# A helical minibinder on the surface of an LptE family protein

The starting design is a 90-residue helical minibinder, and its target is an LptE family protein from Crocinitomicaceae.

Target sequence: MRKLFTILLLLPFLQGCFSYSVLDGSIDAENFAVEIFEERAANAPVGYGSQFTEYLKDFIIGRSSLKLSNSTADIQISGRITNYLVNPVAVQGDQTAAQNRLTITVLVTVVNNKNPLESFEQSFSQFSDFSADSDLSSVEDALLEDINAKLGQDIINKLTSNW

Starting binder sequence: SELDFLKEAFEKFEEFVENLSEEEIEELDVEDVKFMLNIILAFMRVFRRVEEEEEDEDEDEEYEEFEERMYAALRYIFRLARRVKKREKQ

Computed backbone of the complex, before any changes:
């Protein structure tokens, strides 16, 4: 309780900052919100942060019982795209075709207002391979669809990892 | 400016969190963690509003530096949360 008194001394300084906040009207016990992911990776396509954000919303809606909220939510998700890299891949076995690998890394921040100690910040990284003979721009949409699905699955697995 | 006001308010929160003593840290509980996480989230939400309203951004280094400061504070709060979790594991 005494530590709350110390924290409460900060409230007068925060009042002006929170004038932009939307007052929450209601919160379902199993809802979530996703803030737009910040684009911090060199060479990522313009708007990828927003694209991933909308993809992640749809992914969670389709694979969980959570309801999307446009206000304060039980699960608040935010993050940033931190790496967008293309590197060659060594060919193994009897394959002779050169391959390239697109790797995307996201830093995800989750605040769980129902179980605050389950809140976390974690990087997730996924990749998709393509022929070295192809221009990235010609196959990029297909690679992103694959990578986004894998990242979404990793994030859902972490969100539900009570085991 | 709105950014300057936000930075000044955040600096006070940042100082409070970073200057917690070991004794104070050992007294933190789940509700304290929840409160600190929601304060930092509120700062980040206001910042994104301020950043969006600066439509003619020119790669403003000031906004990026401030965002990195907020993420650093968030990571520190997560370290505090892990200490609370370890102490209260059952």
């Amino acid at each position: 309780m005494r530590k709350l008194f110390t924290i409460l001394l900060l409230l007068p300084f925060l009042q002006g900052c929170f004038s932009y906040s939307v007052l929450d009207g209601s919160i379902d016990a199993e809802n979530f919100a996703v803030e737009i992911f910040e684009e911090r990776a060199a060479n990522a396509p313009v708007g990828y942060g927003s694209q991933f954000t909308e993809y992640l919303k749809d992914f969670i809606i389709g694979r969980s019982s959570l309801k999307l909220s446009n206000s304060t939510a039980d699960i608040q998700i935010s993050g940033r795209i931190t790496n967008y890299l293309v590197n060659p891949v060594a060919v193994q076995g009897d394959q002779t075709a050169a391959q390239n690998r697109l790797t995307i890394t996201v830093l995800v921040t989750v605040v769980n207002n129902k179980n605050p100690l389950e809140s976390f910040e974690q990087s997730f990284s996924q990749f998709s391979d393509f022929s070295a003979d192809s221009d990235l721009s010609s196959v990029e949409d297909a690679l992103l669809e694959d990578i986004n699905a894998k990242l979404g699955q990793d994030i859902i697995n972490k969100l539900t990892s009570n085991w | 400016s709105e950014l300057d006001f936000l930075k000044e308010a955040f600096e006070k929160f940042e100082e409070f969190v970073e200057n917690l003593s070991e004794e104070e840290i050992e007294e933190l509980d789940v509700e304290d963690v929840k409160f600190m996480l929601n304060i930092i989230l509120a700062f980040m939400r206001v910042f994104r509003r301020v950043e969006e309203e600066e439509e003619d951004e020119d790669e403003d280094e000031e906004y990026e530096e401030f965002e990195e400061r907020m993420y650093a504070a968030l990571r520190y709060i997560f370290r505090l949360a892990r200490r609370v979790k370890k102490r209260e594991k059952q």

Binder helices 3 and 4 lie across the target's strands, reaching from a charged patch around target Glu35, Glu38, Arg40 and Arg80 to nonpolar Pro116 and Leu117. Helix 1 and parts of helix 3 also touch the target's hydrophobic N-terminal stretch.

All structures and effects described here are predictions from a model, and none has been checked by experiment. Each candidate carries mutations in the binder and is compared with the baseline, the best design up to that point.

## Contacts with target Arg80 and Leu117

What happens on mutating Tyr71 to Gln? This helix 4 tyrosine packs against target Arg80. Predicted binding is greatly reduced, and the model finds no convincing placement for the binder. A broad aromatic ring probably supports the long arginine side chain in a way that flexible, polar glutamine cannot.

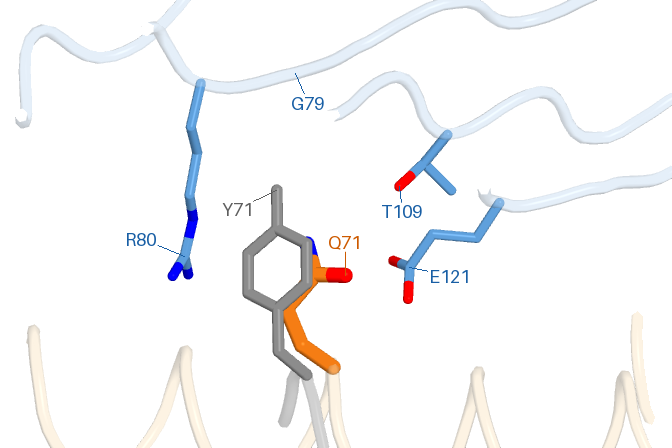
Tyr71 to Gln near target Arg80, Thr109 and Glu121, with the old side chain gray, the new one orange and target residues blue. In every panel, a dashed line is a polar contact in that particular model; only those that persist from model to model count as bonds in the text.

How does Val33 to Ile fare? The valine, on helix 3, rests on target Leu117. The mutation greatly improves predicted binding and enters the baseline. Isoleucine touches the same leucine, so the likely gain is a snugger nonpolar fit from one extra carbon.

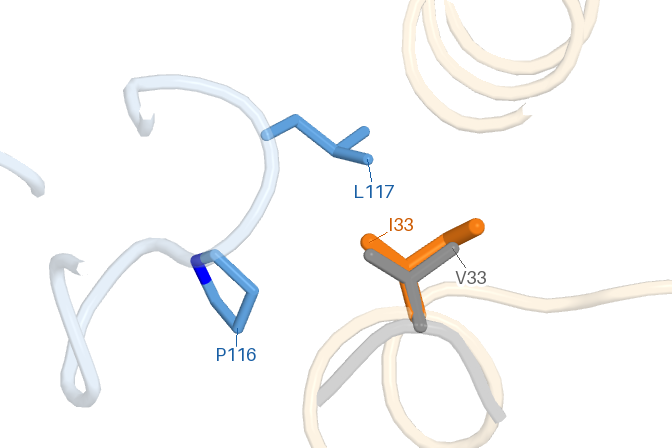
Val33 to Ile beside target Pro116 and Leu117.

What about Ile33 to Tyr together with Ala81 to Ile? Ile33 lies against target Leu117, which Ala81 on helix 4 only grazes. Predicted binding is essentially unchanged, so Ile33 and Ala81 stay. Both new side chains pack on Leu117, but binder Val84 loses its contact there. The pair may simply redistribute the packing around one leucine.

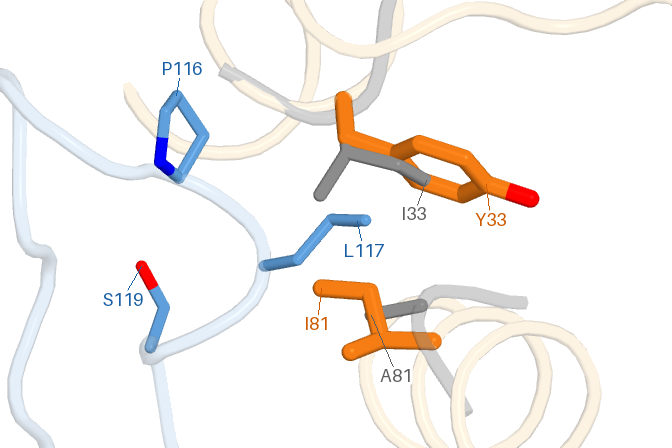
An overlay of Ile33 to Tyr and Ala81 to Ile near target Pro116, Leu117 and Ser119.

## Across the strands and their polar edges

What follows from Arg48 to Glu with Phe78 to Met? Arg48 on helix 3 forms salt bridges with target Glu35 and Glu38, while Phe78 on helix 4 covers target Ser119, Phe120 and Glu121. Predicted binding is sharply reduced. Glu48 puts a negative charge near target Glu35, and Met78 no longer reaches Glu121. Binder Lys34 also leaves target Asn113, and binder Glu67 loses its salt bridge to target Arg80. Repulsion and thinner packing are both plausible causes, and this candidate cannot separate them.

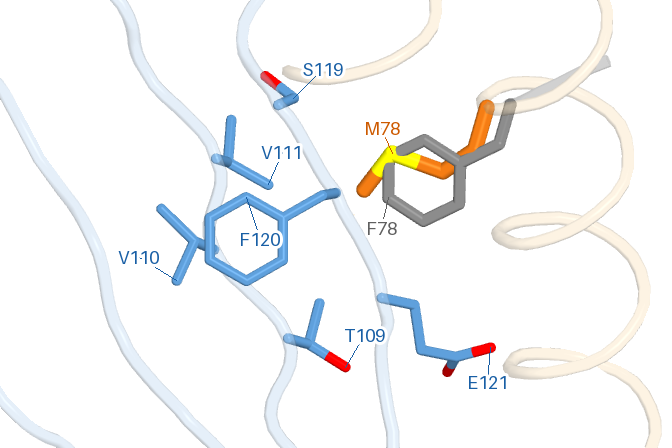
Phe78 to Met among target Thr109, Val111, Ser119, Phe120 and Glu121.

What does Asn38 to Leu do? The binder's asparagine, on helix 3, hydrogen bonds to target Asn113. The result is a large reduction in predicted binding. Leucine hardly meets Asn113, and the binder shifts, gaining contacts with the target's N-terminus but losing those made by its Lys34 and Glu67 to target Asn113 and Arg80. The hydrogen bond, which leucine cannot form, probably helps position the helix.

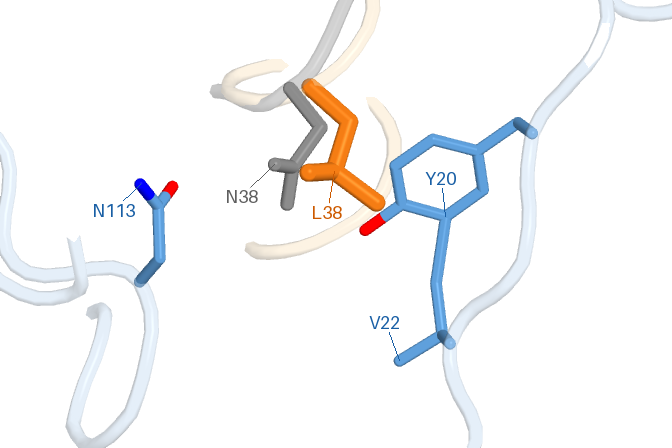
An overlay of Asn38 to Leu near target Tyr20, Val22 and Asn113.

How do Glu68 to Phe and Val84 to Ser perform together? On helix 4, Glu68 forms a salt bridge with target Arg80 and Val84 touches target Leu117. Predicted binding is much reduced, with no reliable pose. The candidate gives up a charge pair at one end of the interface and a nonpolar contact at the other, and either loss could be responsible.

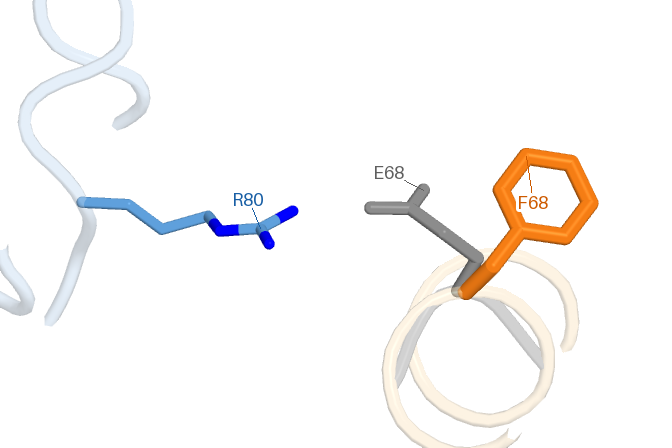
An overlay of Glu68 to Phe beside target Arg80.

What is the effect of Arg48 to Asn alone? The arginine pairs with target Glu35 and Glu38. Predicted binding stays about level, and the baseline keeps Arg48. Asparagine packs against Glu38 and hydrogen bonds to it, which suggests that a neutral polar contact can stand in for the salt bridges.

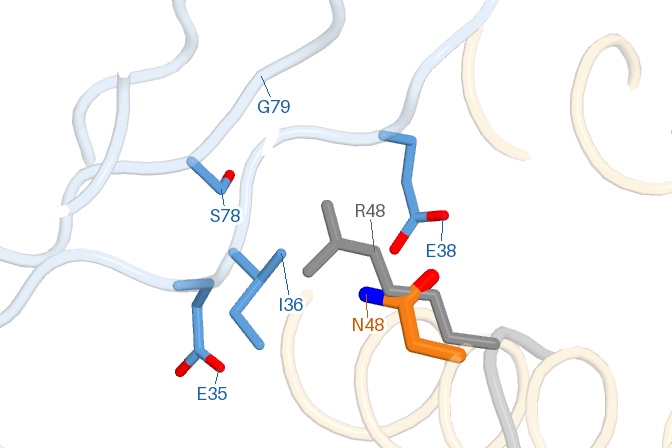
Arg48 to Asn near target Glu35, Ile36 and Glu38.

And Leu37 to Ile? This helix 3 leucine sits on target Val111. Predicted binding is strongly reduced. Isoleucine still touches Val111, but the binder moves: its Ala81 gains target Leu117, while its Lys34 and Asn38 lose target Asn113 and its Arg45 loses the salt bridge to target Glu35. The two side chains are the same size, so branching closer to the backbone probably upsets the fit.

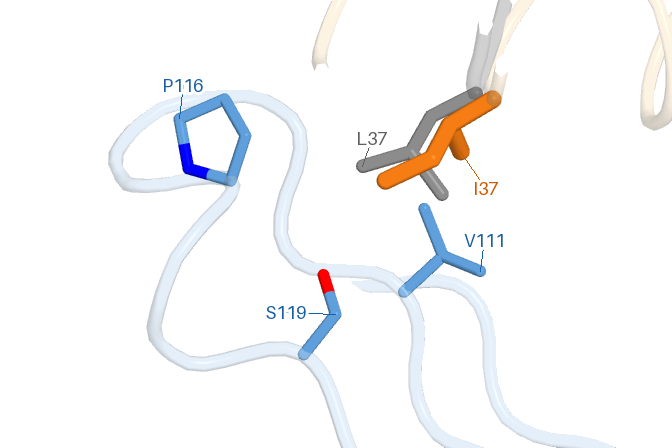
An overlay of Leu37 to Ile near target Val111, Pro116 and Ser119.

## A binder loop

Does Glu55 to Met make a difference? Glu55 lies in the acidic loop between helices 3 and 4 and has no steady contact with the target. Predicted binding is reduced. Methionine makes no steady contact either, so the interface does not explain the result.

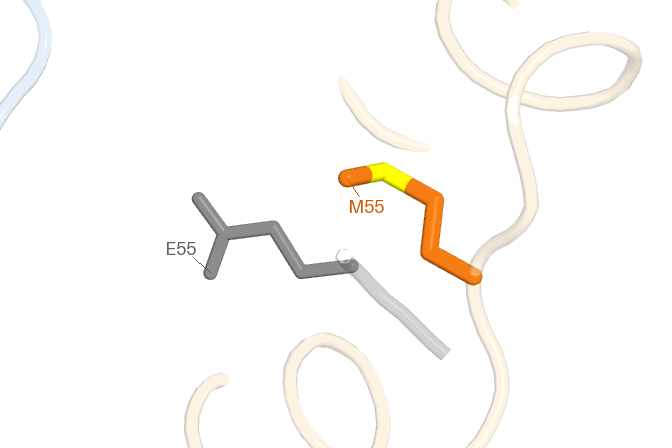
An overlay of Glu55 to Met, with no target residue close enough to draw.

## Helix 3 and target Leu117

How does Ile33 to Lys behave? The isoleucine is one of several binder side chains gathered on target Leu117. Predicted binding is reduced by a wide margin, and no dependable pose emerges. Lysine likely brings a charge into a nonpolar cluster that offers it no partner.

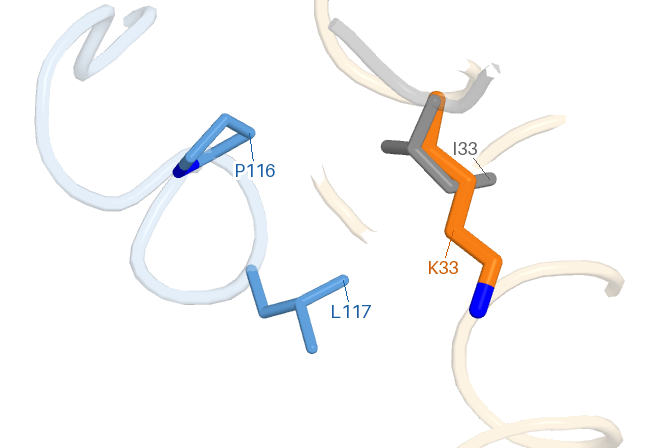
An overlay of Ile33 to Lys beside target Pro116 and Leu117.

What comes of Ile33 to Tyr combined with Arg48 to Gln? The old residues contact target Leu117 and the target's Glu35 and Glu38, respectively. Predicted binding is heavily reduced, and the binder cannot be placed with confidence. Tyr33 was tolerated alongside Ile81, so its effect may depend on its neighbours, but neither mutation is isolated here.

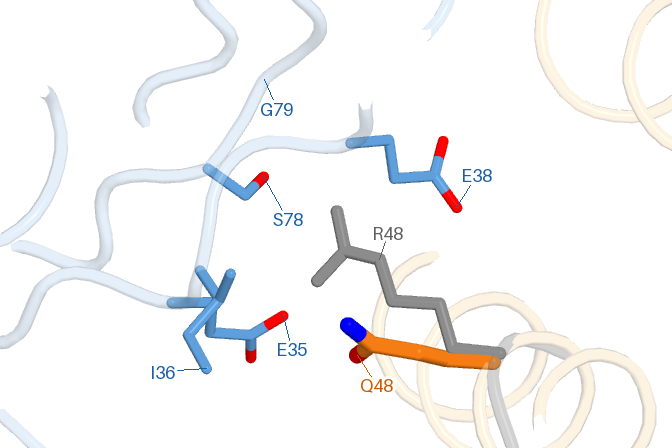
An overlay of Arg48 to Gln near target Glu35, Ile36 and Glu38.

What about Ile33 to Arg with Leu37 to Phe? These residues, a helical turn apart, cover target Leu117 and Val111. There is a large reduction in predicted binding, without a credible pose. A charge at 33 and a bulky ring at 37 could each disturb the packing, in keeping with the single mutations at these positions.

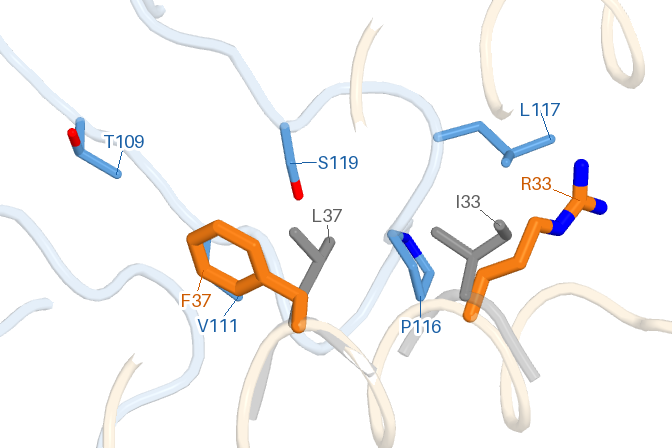
An overlay of Ile33 to Arg and Leu37 to Phe near target Val111, Pro116 and Leu117.

## The side facing the target's N-terminus

What does Phe35 to Thr bring? This helix 3 residue touches target Ile7 in the starting design but has no steady target contact in the baseline. Predicted binding is improved, and Thr35 is carried forward. Threonine has no steady contact either, leaving the gain unexplained by the interface. An effect on the binder's own packing is one possibility.

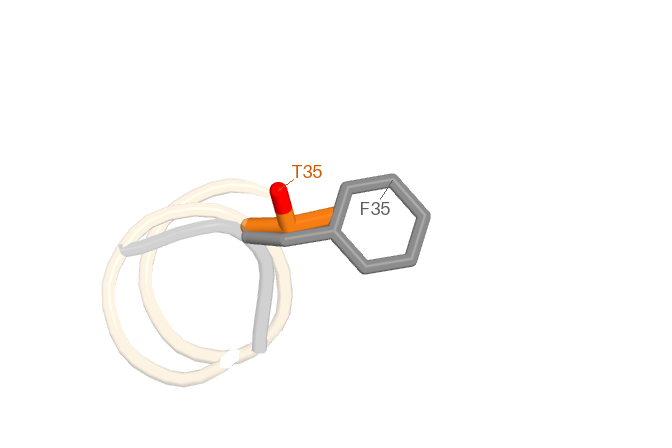
Phe35 to Thr, with no target residue close enough to draw.

How does Phe16 to Tyr compare? Phe16 on helix 1 meets target Thr6 and Ile7 in the starting design, but has no lasting target contact in the baseline. Predicted binding is about the same, and the baseline stands. Tyrosine also stays clear of the target, so its added hydroxyl seems to matter little.

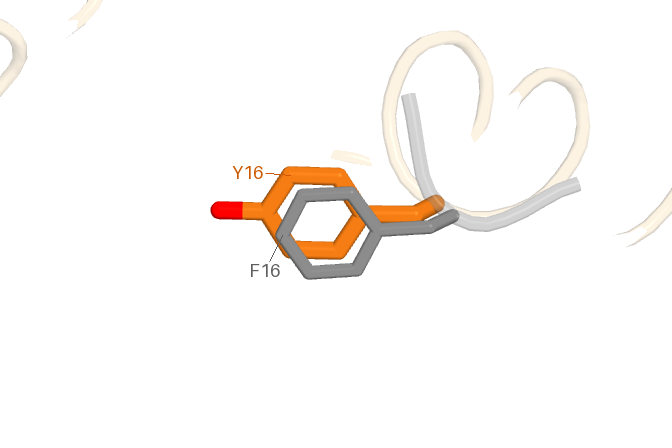
Phe16 to Tyr, with no target residue near enough to show.

## The central strands and nearby acidic residues

What happens with Leu41 to Glu? This helix 3 leucine packs against target Gln76 and Val111. Predicted binding is greatly reduced. Glutamate keeps Val111 and hydrogen bonds to target Asn113, but the binder shifts. Despite new contacts elsewhere, its Lys34 and Asn38 lose target Asn113 and its Arg45 stops packing on target Glu35. The new hydrogen bond probably cannot repay the cost of putting a charge against a nonpolar surface.

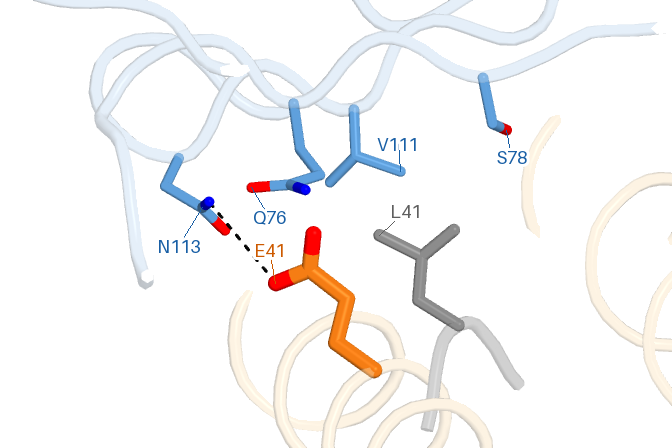
Leu41 to Glu among target Gln76, Ser78, Val111 and Asn113.

What results from Arg48 to Gln with Arg75 to Glu? In this baseline Arg48 only brushes target Glu38, while Arg75 on helix 4 forms a salt bridge with target Glu121. Predicted binding is effectively unchanged, and both arginines stay. Gln48 packs on target Glu38 and hydrogen bonds to it and to the backbone of target Ile36. Glu75 has no steady partner, and binder Glu67 stops packing on target Arg80. The gains and losses may cancel, or both positions may be forgiving.

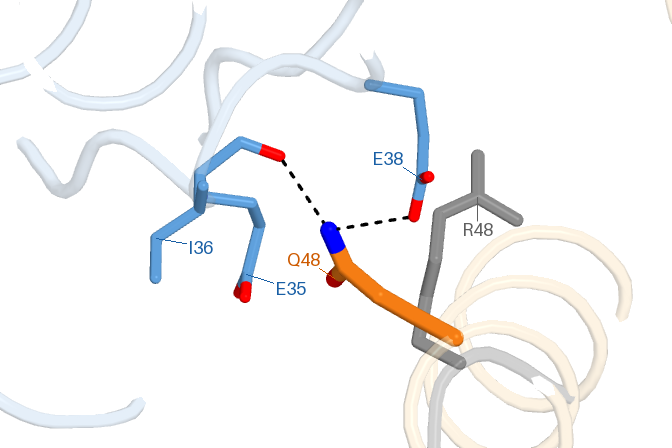
Arg48 to Gln beside target Glu35, Ile36 and Glu38.

How does Phe16 to Tyr fare together with Phe78 to Leu? Phe16 has no steady target contact, whereas Phe78 spans target Ser119, Phe120 and Glu121. Predicted binding is improved, and both mutations enter the baseline. Tyr16 remains clear of the target, and Leu78 keeps all three contacts. The binder shifts, its Arg48 gaining a salt bridge to target Glu35 and its Glu67 no longer packing on target Arg80. Since Tyr16 alone made little difference, the gain likely involves Leu78, perhaps through a more compact fit, though the two could act jointly.

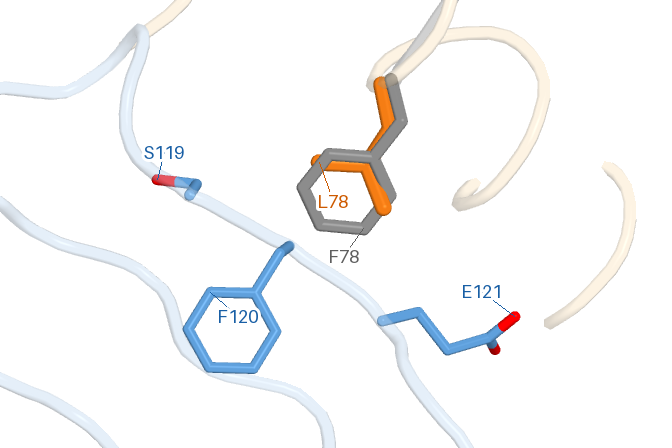
An overlay of Phe78 to Leu against target Ser119, Phe120 and Glu121.

## The whole interface

The best design carries Phe16 to Tyr, Val33 to Ile, Phe35 to Thr and Phe78 to Leu. Its predicted binding is greatly improved over the start, and its confidently modelled interface rests on helices 3 and 4.

Final binder sequence: SELDFLKEAFEKFEEYVENLSEEEIEELDVEDIKTMLNIILAFMRVFRRVEEEEEDEDEDEEYEEFEERMYAALRYILRLARRVKKREKQ

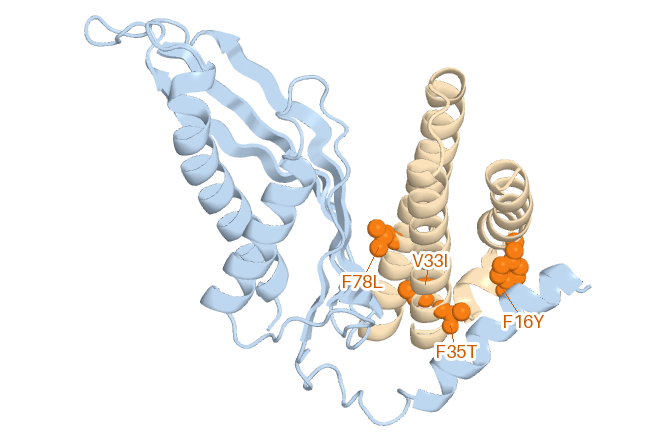
The final complex, with the target pale blue, the binder pale orange and side chains that differ from the start as orange spheres.

The predictions favor closely fitted nonpolar side chains along the target's hydrophobic track. Binder Ile33, flanked by Val30 and Val84, suits target Leu117. Binder Leu37 and Leu41 suit target Val111, and Leu78, tested alongside Tyr16, suits target Ser119 through Glu121.

Around that track, they favor binder Asn38 hydrogen bonding to target Asn113 and aromatic Tyr71 against target Arg80. The final model also pairs binder Glu67 and Glu68 with target Arg80, and binder Arg45 with target Glu35, though none of these is tested singly. Binder position 48, facing the target's glutamates, accepts arginine or a neutral amide. Away from the contacts, threonine is preferred to phenylalanine at binder position 35.

The changes to avoid in the binder are a charge at 33 or 41, isoleucine at 37, leucine at 38, glutamine at 71 and methionine at 55. A negative charge at 48 is also suspect, although it appears only with a second mutation.